How can an antibody grip a surface where hydrophobic side chains lie scattered among polar and charged ones? The site on the bacterial BrnT family toxin poses this problem across strands, loops and helices: covering its nonpolar groups is favorable, but polar groups buried along with them need new partners to replace water.

Target sequence: MMNKLLLQLNELIEFDSQKRFQTLLERGLDFARAGEIFSGTIHTSPDLRQSYGESRFITLGFLDGRLTVVVWTPRGSRKRIISMRNANERENKEYSQGMDRP

Starting antibody Fv: VH: EVQLVQSGAEVKKPGESLKISCKGSGYNFTLSTIGWVRQMPGKGLEWMGMIDLLFGNTRYSPSFQGQVTISADKSITTAYLQWSSLKASDTAMYYCARQKYTEFVMIIDPWGQGTLVTVSS VL: DIVMTQTPLSSPVTLGQPASISCRSSQSNPESKDFTYQSWLQQRPGQPPRLLIYKTTTRASGVPDRFSGSGAGTDFTLKISRVEAEDVGVYYCMQNLQTPETFGGGTKVEIK

Backbone model:
């Protein structure tokens, strides 16, 4: 059951293989595990930092119990992962306070 | 339950500044995106721009870039729309609305009640 | 910018009869037909807009099932199966696929 769900979540994720490898080495975060993040409690915002011809989004969610920031763009029904990083101290604080409010 | 409550109607003269407000309640305001929409008298709806409250970034429609400022104060769960120098052509109804992003969709709900701004000599 | 074109501009309807509103976008989503950020709004006289339909076909909470949305690509339709007096107002097509979000010009539904 869990393995089948994880495989289905991974089928909805794509990425650049070199960027995946570099991010894993430098940050210990694997783009291929992004499906686990999206399957949990998340918050998604539009990525308003850049003005390109495509929509980009920033999703906050948990990977191995740590708040993770994922930048991605839609590709049909799939999500193309652009970057992943751990949330900084401010983001952790604001997210935790926001999630505790009704 | 989830509500956006806007500041009251304004009557101003050309050249004056103005800042109108949109206060959210009944949900986590700091994890939201607030959009602003103009409706000129007898006309349709025009999207002006938005602010993402978690990261603090804004985006403006090209038609409104440089014409207004969108901002927020998270401590009082309030978003703002402001003009440094009003024109008579700014006479309109202004709405705020929550923009929520789920499953590749944007849901624009709820809407504030509107703020009527009248600019005349 | 994506242009949303609505027809008709006005739709006078006898109570209990159907109404149909069309909207066409100037662009389609080249990636997928299933990934459509199209919505319908209702604005009753003297009231703020209200979300009716999102994701082309999904009714918002509290919206009666006499309202239905359909379409894909560039062509979208809102149908009211049996118009009631409370359905009087202006209906707006909206896209939020690309910034800036844009609205159609509106369609006025009124009782004749």
């Amino acid at each position: 059951m869990m393995n089948k769900l994880l495989l289905q979540l991974n089928e909805l994720i794509e990425f650049d293989s070199q960027k995946r490898f570099q991010t894993l080495l430098e940050r210990g975060l694997d783009f291929a595990r992004a499906g686990e993040i999206f399957s949990g409690t998340i918050h998604t915002s539009p990525d308003l930092r850049q003005s390109y011809g495509e929509s980009r989004f920033i999703t906050l969610g948990f990977l191995d119990g740590r708040l993770t920031v994922v930048v991605w763009t839609p590709r049909g029904s799939r999500k193309r992962i652009i970057s992943m990083r751990n949330a900084n101290e401010r983001e952790n604080k604001e997210y935790s306070q926001g999630m505790d409010r009704p | 339950e989830v509500q956006l409550v806007q500041s009251g109607a304004e009557v101003k003269k050309p050249g004056e500044s103005l800042k109108i407000s949109c206060k959210g309640s009944g949900y986590n305001f700091t994890l939201s995106t607030i959009g602003w929409v103009r409706q000129m008298p007898g006309k349709g709806l025009e999207w002006m721009g938005m602010i993402d409250l978690l990261f603090g970034n804004t985006r403006y429609s090209p038609s409104f870039q440089g014409q207004v400022t969108i901002s927020a104060d998270k401590s009082i769960t309030t978003a703002y729309l402001q003009w440094s120098s009003l024109k008579a052509s700014d006479t309109a109804m202004y709405y705020c609305a929550r923009q929520k992003y789920t499953e590749f969709v944007m849901i624009i709900d709820p809407w504030g009640q509107g703020t009527l701004v009248t600019v005349s000599s | 910018d994506i242009v949303m074109t609505q027809t008709p501009l006005s739709s006078p309807v006898t109570l209990g009869q159907p109404a149909s509103i069309s909207c066409r976008s100037s662009q389609s989503n080249p990636e997928s037909k299933d990934f459509t950020y199209q919505s319908w709004l209702q604005q009753r006289p003297g009231q703020p807009p209200r979300l009716l339909i999102y994701k082309t076909t999904t009714r918002a909470s509290g919206v009666p099932d006499r309202f239905s949305g359909s379409g894909a690509g560039t062509d979208f339709t809102l149908k009211i199966s049996r118009v009631e007096a409370e359905d009087v107002g202006v209906y707006y097509c909206m896209q939020n696929l690309q910034t800036p979000e844009t609205f159609g010009g509106g369609t006025k539904v009124e009782i004749k």

Every structure here is predicted, and every verdict on binding comes from scoring that model's interface, with nothing measured. Antibody residues are marked HC (heavy chain) or LC (light chain), and unmarked residues belong to the target. Numbering runs sequentially along each chain. Each variant is compared with the parent sequence, the best design so far, and its mutations are kept only if it is superior.

The first variant combines HC phenylalanine 55 to leucine, in CDR-H2, with LC glutamate 31 to histidine, in CDR-L1. It is inferior by the score. The phenyl ring rests against Ser45, Ile58 and Leu60, whereas leucine reaches only Leu60. LC His31 keeps the contact with Arg75 and adds hydrogen bonds to it and the Gly76 backbone, but HC Leu31 and HC Arg59 lose hydrogen bonds. Poorer coverage of the strands may be responsible, though the mutations cannot be separated.

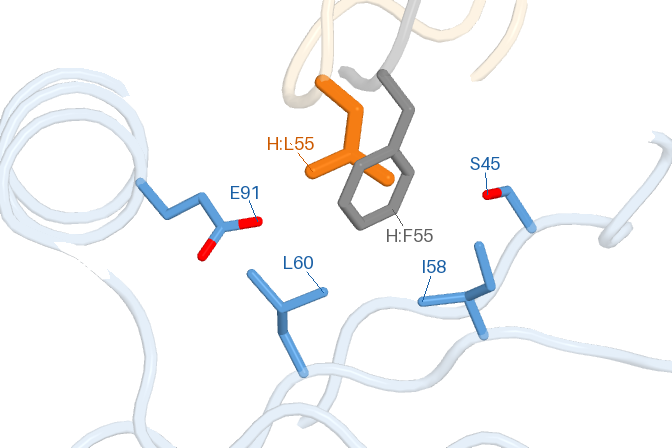
HC phenylalanine 55 to leucine beside Ser45, Ile58, Leu60 and Glu91, with the old side chain gray, the new one orange and target residues blue. Only one of the repeated predictions is pictured each time, with dashes for its possible hydrogen bonds; the text follows the consensus of the predictions, so the two can differ.

Changing HC methionine 50 to tyrosine, in CDR-H2, is predicted to diminish binding sharply. Both side chains contact Pro46 and Leu48, so the contacts do not explain the drop. A rigid ring may fit badly where flexible methionine can adapt.

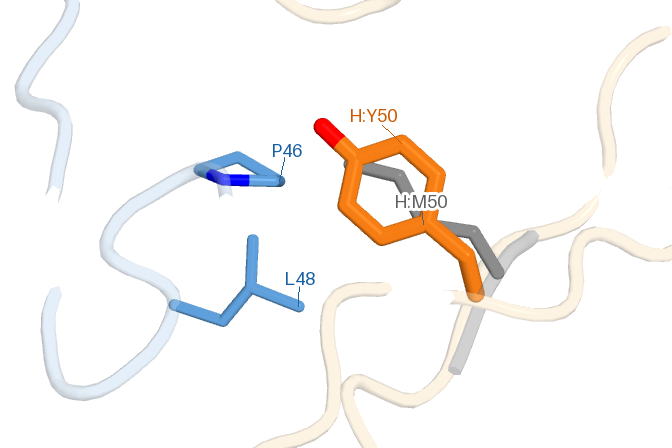
HC methionine 50 to tyrosine, with Pro46 and Leu48.

With HC asparagine 28 to aspartate in CDR-H1 and HC leucine 54 to isoleucine in CDR-H2, the modelled interface deteriorates. Asparagine hydrogen-bonds to the Gly98 backbone, while aspartate, whose side chain lacks a donor, only grazes that residue. Isoleucine retains Leu60 and adds His43. Either the new charge or the altered branching could carry the cost.

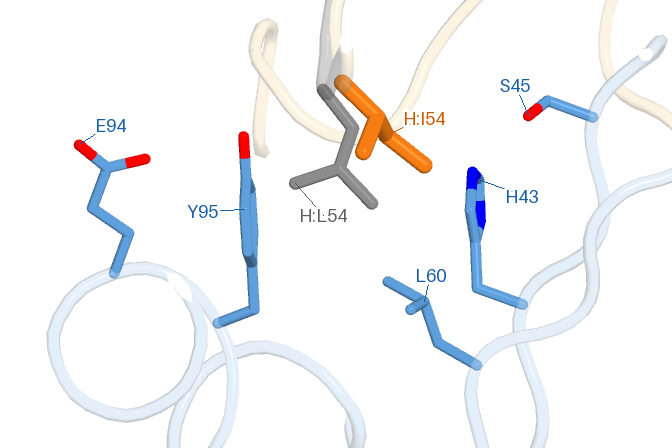
HC leucine 54 to isoleucine among His43, Ser45, Leu60, Glu94 and Tyr95.

HC serine 32 to glutamine, in CDR-H1, is predicted to be damaging. Neither residue does more than brush His43. Elsewhere, HC Phe55 leaves Ser45 and LC Leu97 loses its backbone hydrogen bond to Ser55, suggesting that the longer side chain disturbs the fit indirectly.

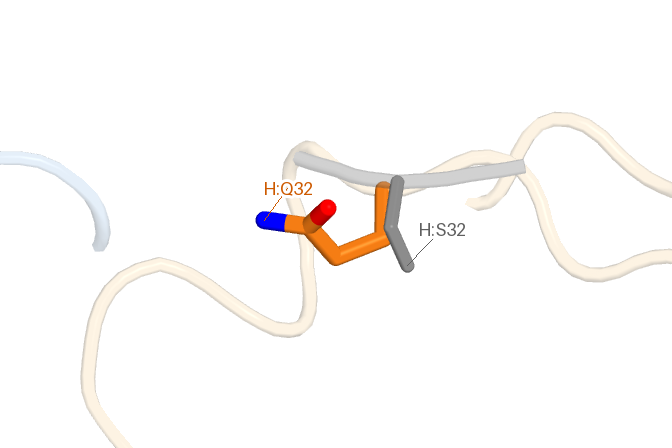
HC serine 32 to glutamine, with no target residue near enough to draw.

Mutating HC asparagine 28 to arginine leaves the score about level. The hydrogen bond to Gly98 disappears, but the long side chain lies against Gly98 and Met99, which may compensate.

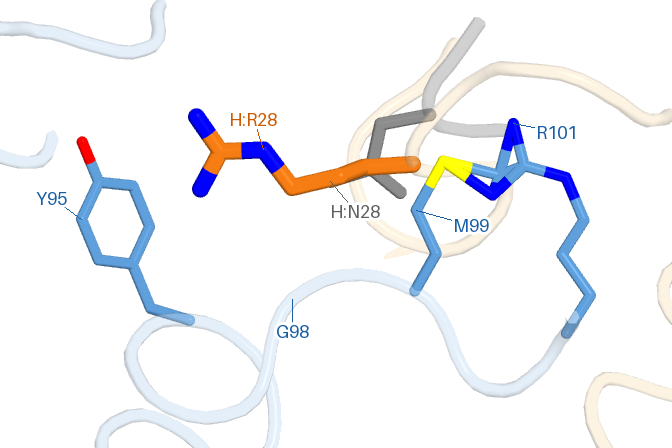
HC asparagine 28 to arginine near Tyr95, Gly98, Met99 and Arg101.

HC phenylalanine 55 to tyrosine and HC threonine 58 to aspartate, both in CDR-H2, are together predicted to boost binding. The ring keeps Ile58, trades Ser45 and Leu60 for Glu91, and now hydrogen-bonds to that helical glutamate. HC Leu54 gains Glu94, while HC Asn28 loses its hydrogen bond. HC position 58 scarcely meets Leu48 before or after, so pairing a hydroxyl with a carboxylate is the likelier explanation, although it is not tested alone. Both mutations enter the parent sequence.

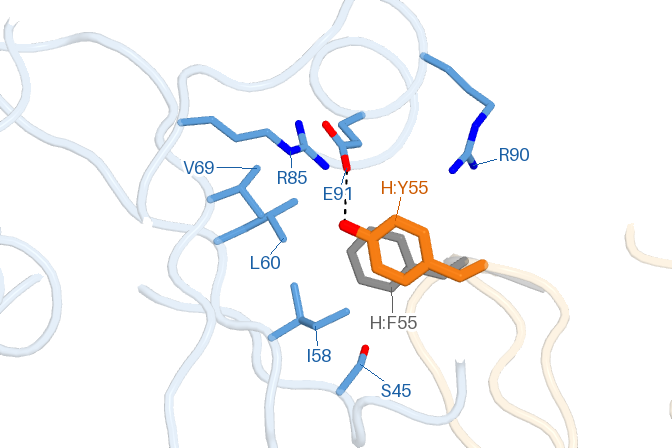
HC phenylalanine 55 to tyrosine, with neighbors including Ser45, Ile58, Leu60 and Glu91.

LC tyrosine 37 to glutamine, in CDR-L1, is predicted to be tolerated, without gain. Tyrosine only skims Pro74 and glutamine has no lasting contact, so there seems to be little to lose.

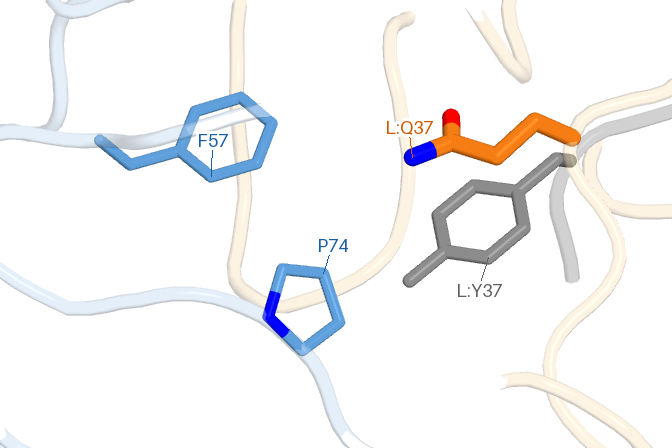
LC tyrosine 37 to glutamine, with Phe57 and Pro74.

A variant pairing HC leucine 31 to arginine, in CDR-H1, with HC arginine 59 to tryptophan, in CDR-H2, is far inferior by the score. The antibody adopts a different pose. HC position 31 gives up its packing and backbone hydrogen bond with His43. Tryptophan spreads over Pro46, Leu48, Ser55 and Phe57, bonding to the backbone of Arg56 where arginine bonded to that of Gln50. These new contacts apparently cannot repay the loss of the original arrangement.

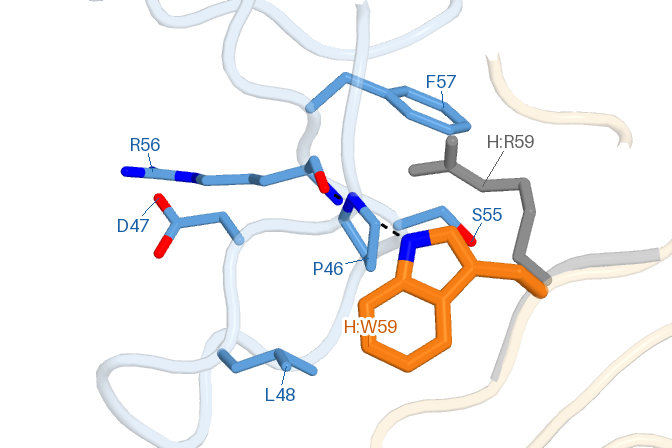
HC arginine 59 to tryptophan near Pro46, Leu48, Ser55, Arg56 and Phe57, with the old binder overlaid on the new pose.

HC threonine 33 to isoleucine, in CDR-H1, together with HC arginine 59 to leucine, is predicted to be severely damaging. In the parent sequence, threonine sits at the edge of Pro46, and arginine contacts Leu48 and the Gln50 backbone. Leucine's side chain cannot hydrogen-bond, but the variant has no reliable modelled placement, so the cause remains uncertain.

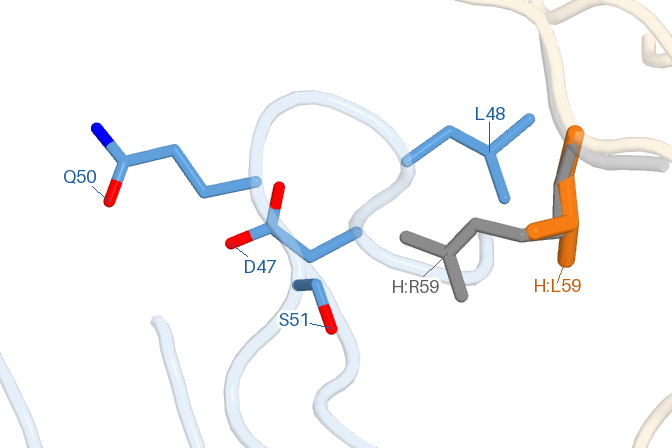
HC arginine 59 to leucine, with Asp47, Leu48, Gln50 and Ser51.

On changing HC asparagine 57 to threonine, in CDR-H2, the modelled interface improves. Threonine keeps Leu48 and releases Arg49. Packing appears between HC Thr33 and Pro46, HC Tyr55 and Ser45, and LC Glu31 and Arg75, although the salt bridge from HC Glu103 to Lys79 is lost. The compact, branched side chain may let surrounding residues settle more closely. This variant becomes the parent sequence.

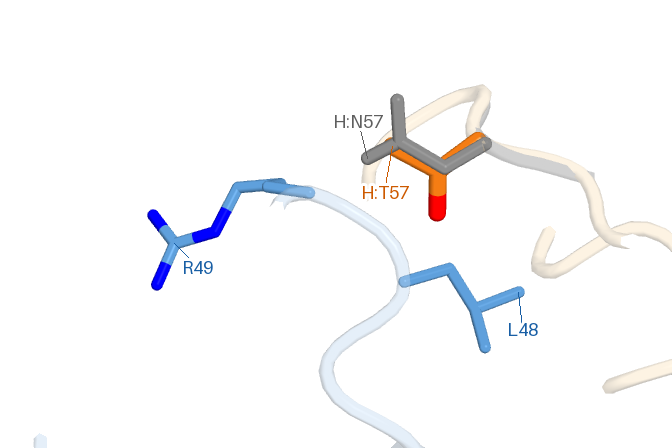
HC asparagine 57 to threonine beside Leu48 and Arg49.

Combining HC threonine 30 to tryptophan, in CDR-H1, with HC tyrosine 55 to alanine is predicted to diminish binding greatly. Alanine removes the group that meets Ser45, Ile58 and Glu91, while tryptophan adds bulk where threonine hardly reaches Glu94. Either could matter, and the predicted complex is too uncertain to show new contacts.

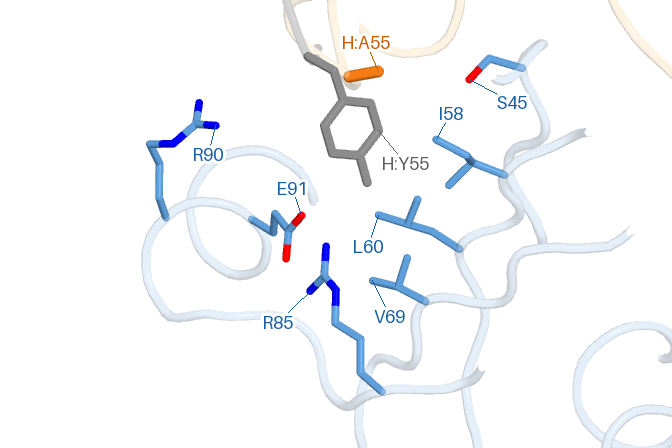
HC tyrosine 55 to alanine, with neighbors including Ser45, Ile58 and Glu91.

LC threonine 56 to leucine, in CDR-L2, makes little difference to the score. Neither residue holds a consistent contact with the target. Shifts elsewhere appear to balance, including recovery of the HC Glu103 salt bridge and loss of the LC Leu97 hydrogen bond.

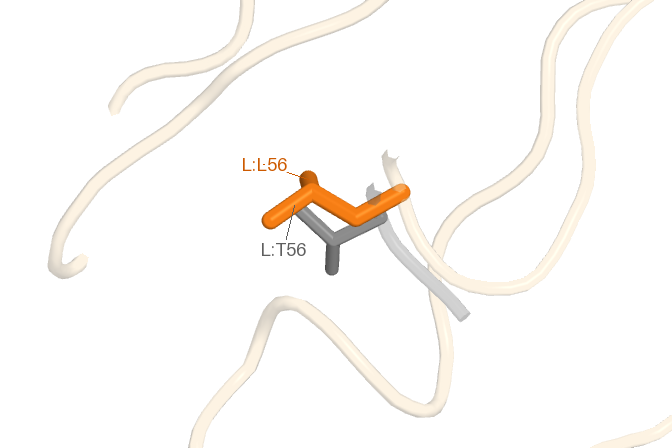
LC threonine 56 to leucine, with no target residue close enough to show.

In CDR-H3, HC phenylalanine 104 to methionine is predicted to be neutral. Methionine still lies against Trp72, Pro74, Ser77 and Lys79, though the Arg78 contact goes, as does the backbone bond between LC Glu31 and Gly76. A flexible nonpolar chain seems an adequate substitute for this ring.

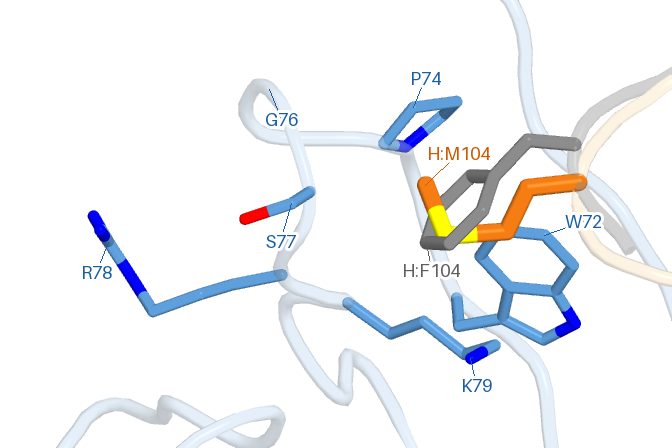
HC phenylalanine 104 to methionine, with Trp72, Pro74 and Gly76 through Lys79.

With HC tyrosine 101 to phenylalanine and HC phenylalanine 104 to proline, both in CDR-H3, the modelled interface scores about as before. HC Phe101 preserves the contacts with Thr44, Pro46 and Phe57. Proline retains only a glancing contact with Trp72, and the LC Glu31 bond to Gly76 again disappears. The many contacts of HC Phe104 may therefore contribute less than their extent suggests.

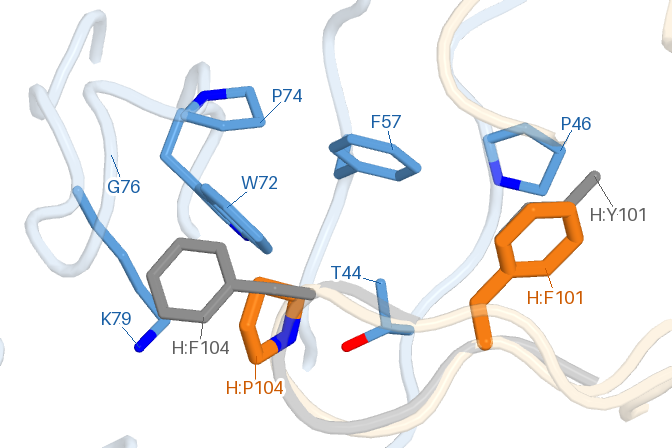
HC tyrosine 101 to phenylalanine and HC phenylalanine 104 to proline, with residues including Thr44, Pro46, Phe57, Trp72 and Pro74.

Pairing HC tyrosine 101 to phenylalanine with LC leucine 97 to tyrosine, in CDR-L3, is predicted to be tolerated, with no advantage. The HC ring keeps its partners, LC position 97 loses its backbone bond to Ser55, and HC Thr33 slips off Pro46. Neither lost contact appears essential.

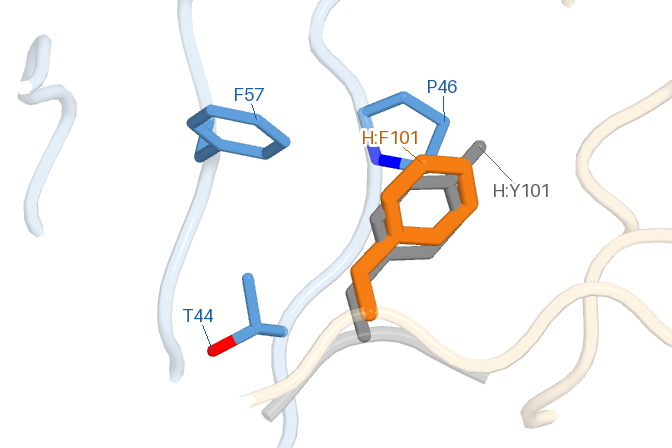
HC tyrosine 101 to phenylalanine against Thr44, Pro46 and Phe57.

On its own, HC tyrosine 101 to phenylalanine is neither superior nor inferior by the score. The ring still covers Thr44, Pro46 and Phe57, while HC Glu103 regains Lys79 and HC Thr33 loses Pro46. The hydroxyl seems dispensable on this largely nonpolar patch.

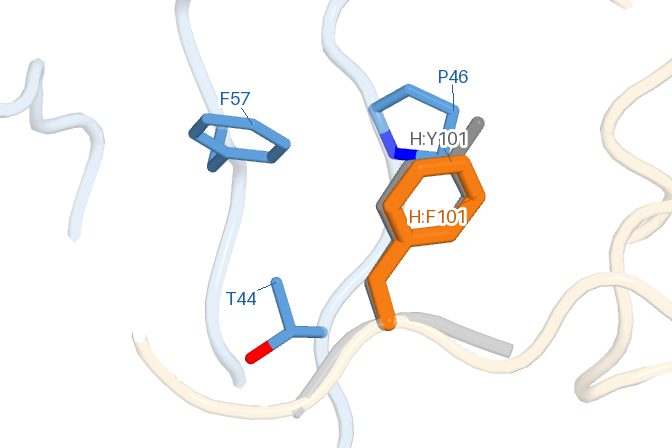
Thr44, Pro46 and Phe57 around HC tyrosine 101 to phenylalanine.

When HC asparagine 28 to glutamine accompanies HC methionine 50 to tryptophan, the modelled interface deteriorates steeply. Glutamine maintains the Gly98 contact, but tryptophan keeps only Leu48, losing Pro46. HC Tyr55 also leaves Ser45, although HC Leu31 recovers its bond to His43. Given the earlier result with tyrosine at HC position 50, the bulky ring is the stronger suspect.

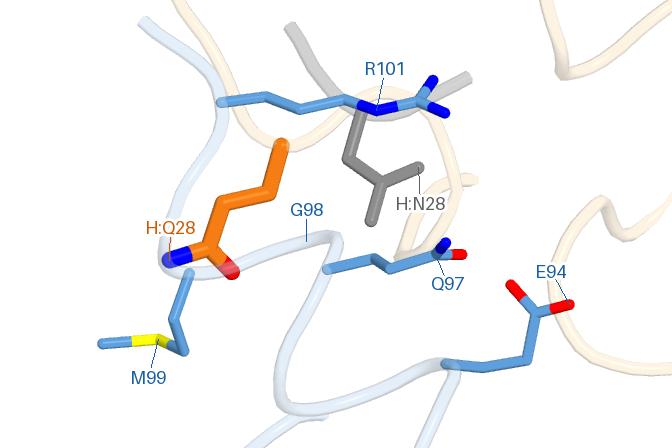
HC asparagine 28 to glutamine near Glu94, Gln97, Gly98, Met99 and Arg101.

The best design overall carries HC phenylalanine 55 to tyrosine, HC asparagine 57 to threonine and HC threonine 58 to aspartate. It is far superior to the start by the score, and its interface is predicted with confidence.

Final sequence: VH: EVQLVQSGAEVKKPGESLKISCKGSGYNFTLSTIGWVRQMPGKGLEWMGMIDLLYGTDRYSPSFQGQVTISADKSITTAYLQWSSLKASDTAMYYCARQKYTEFVMIIDPWGQGTLVTVSS VL: DIVMTQTPLSSPVTLGQPASISCRSSQSNPESKDFTYQSWLQQRPGQPPRLLIYKTTTRASGVPDRFSGSGAGTDFTLKISRVEAEDVGVYYCMQNLQTPETFGGGTKVEIK

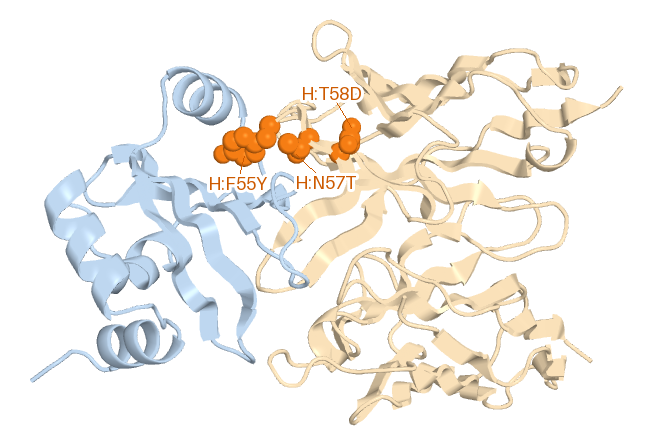
The whole final complex, with the target pale blue, the binder pale orange and side chains that differ from the start as orange spheres.

For this target, the predictions favor a closely fitted CDR-H2. That means flexible HC Met50 against Pro46 and Leu48, compact HC Thr57 beside Leu48, and HC Tyr55 reaching from Ile58 to a hydrogen bond with Glu91, predicted to be advantageous in company with HC Asp58. HC Arg59, bonding to the backbone of Leu48 and Gln50, and nonpolar HC Leu31 on His43 look worth keeping, though neither is varied alone. In CDR-H3, either tyrosine or phenylalanine serves at HC position 101, while HC position 104 is permissive. The models argue against large rings at HC position 50 and glutamine at HC position 32 and, on the weaker evidence of paired mutations, against removing the ring at HC position 55 or the arginine at HC position 59.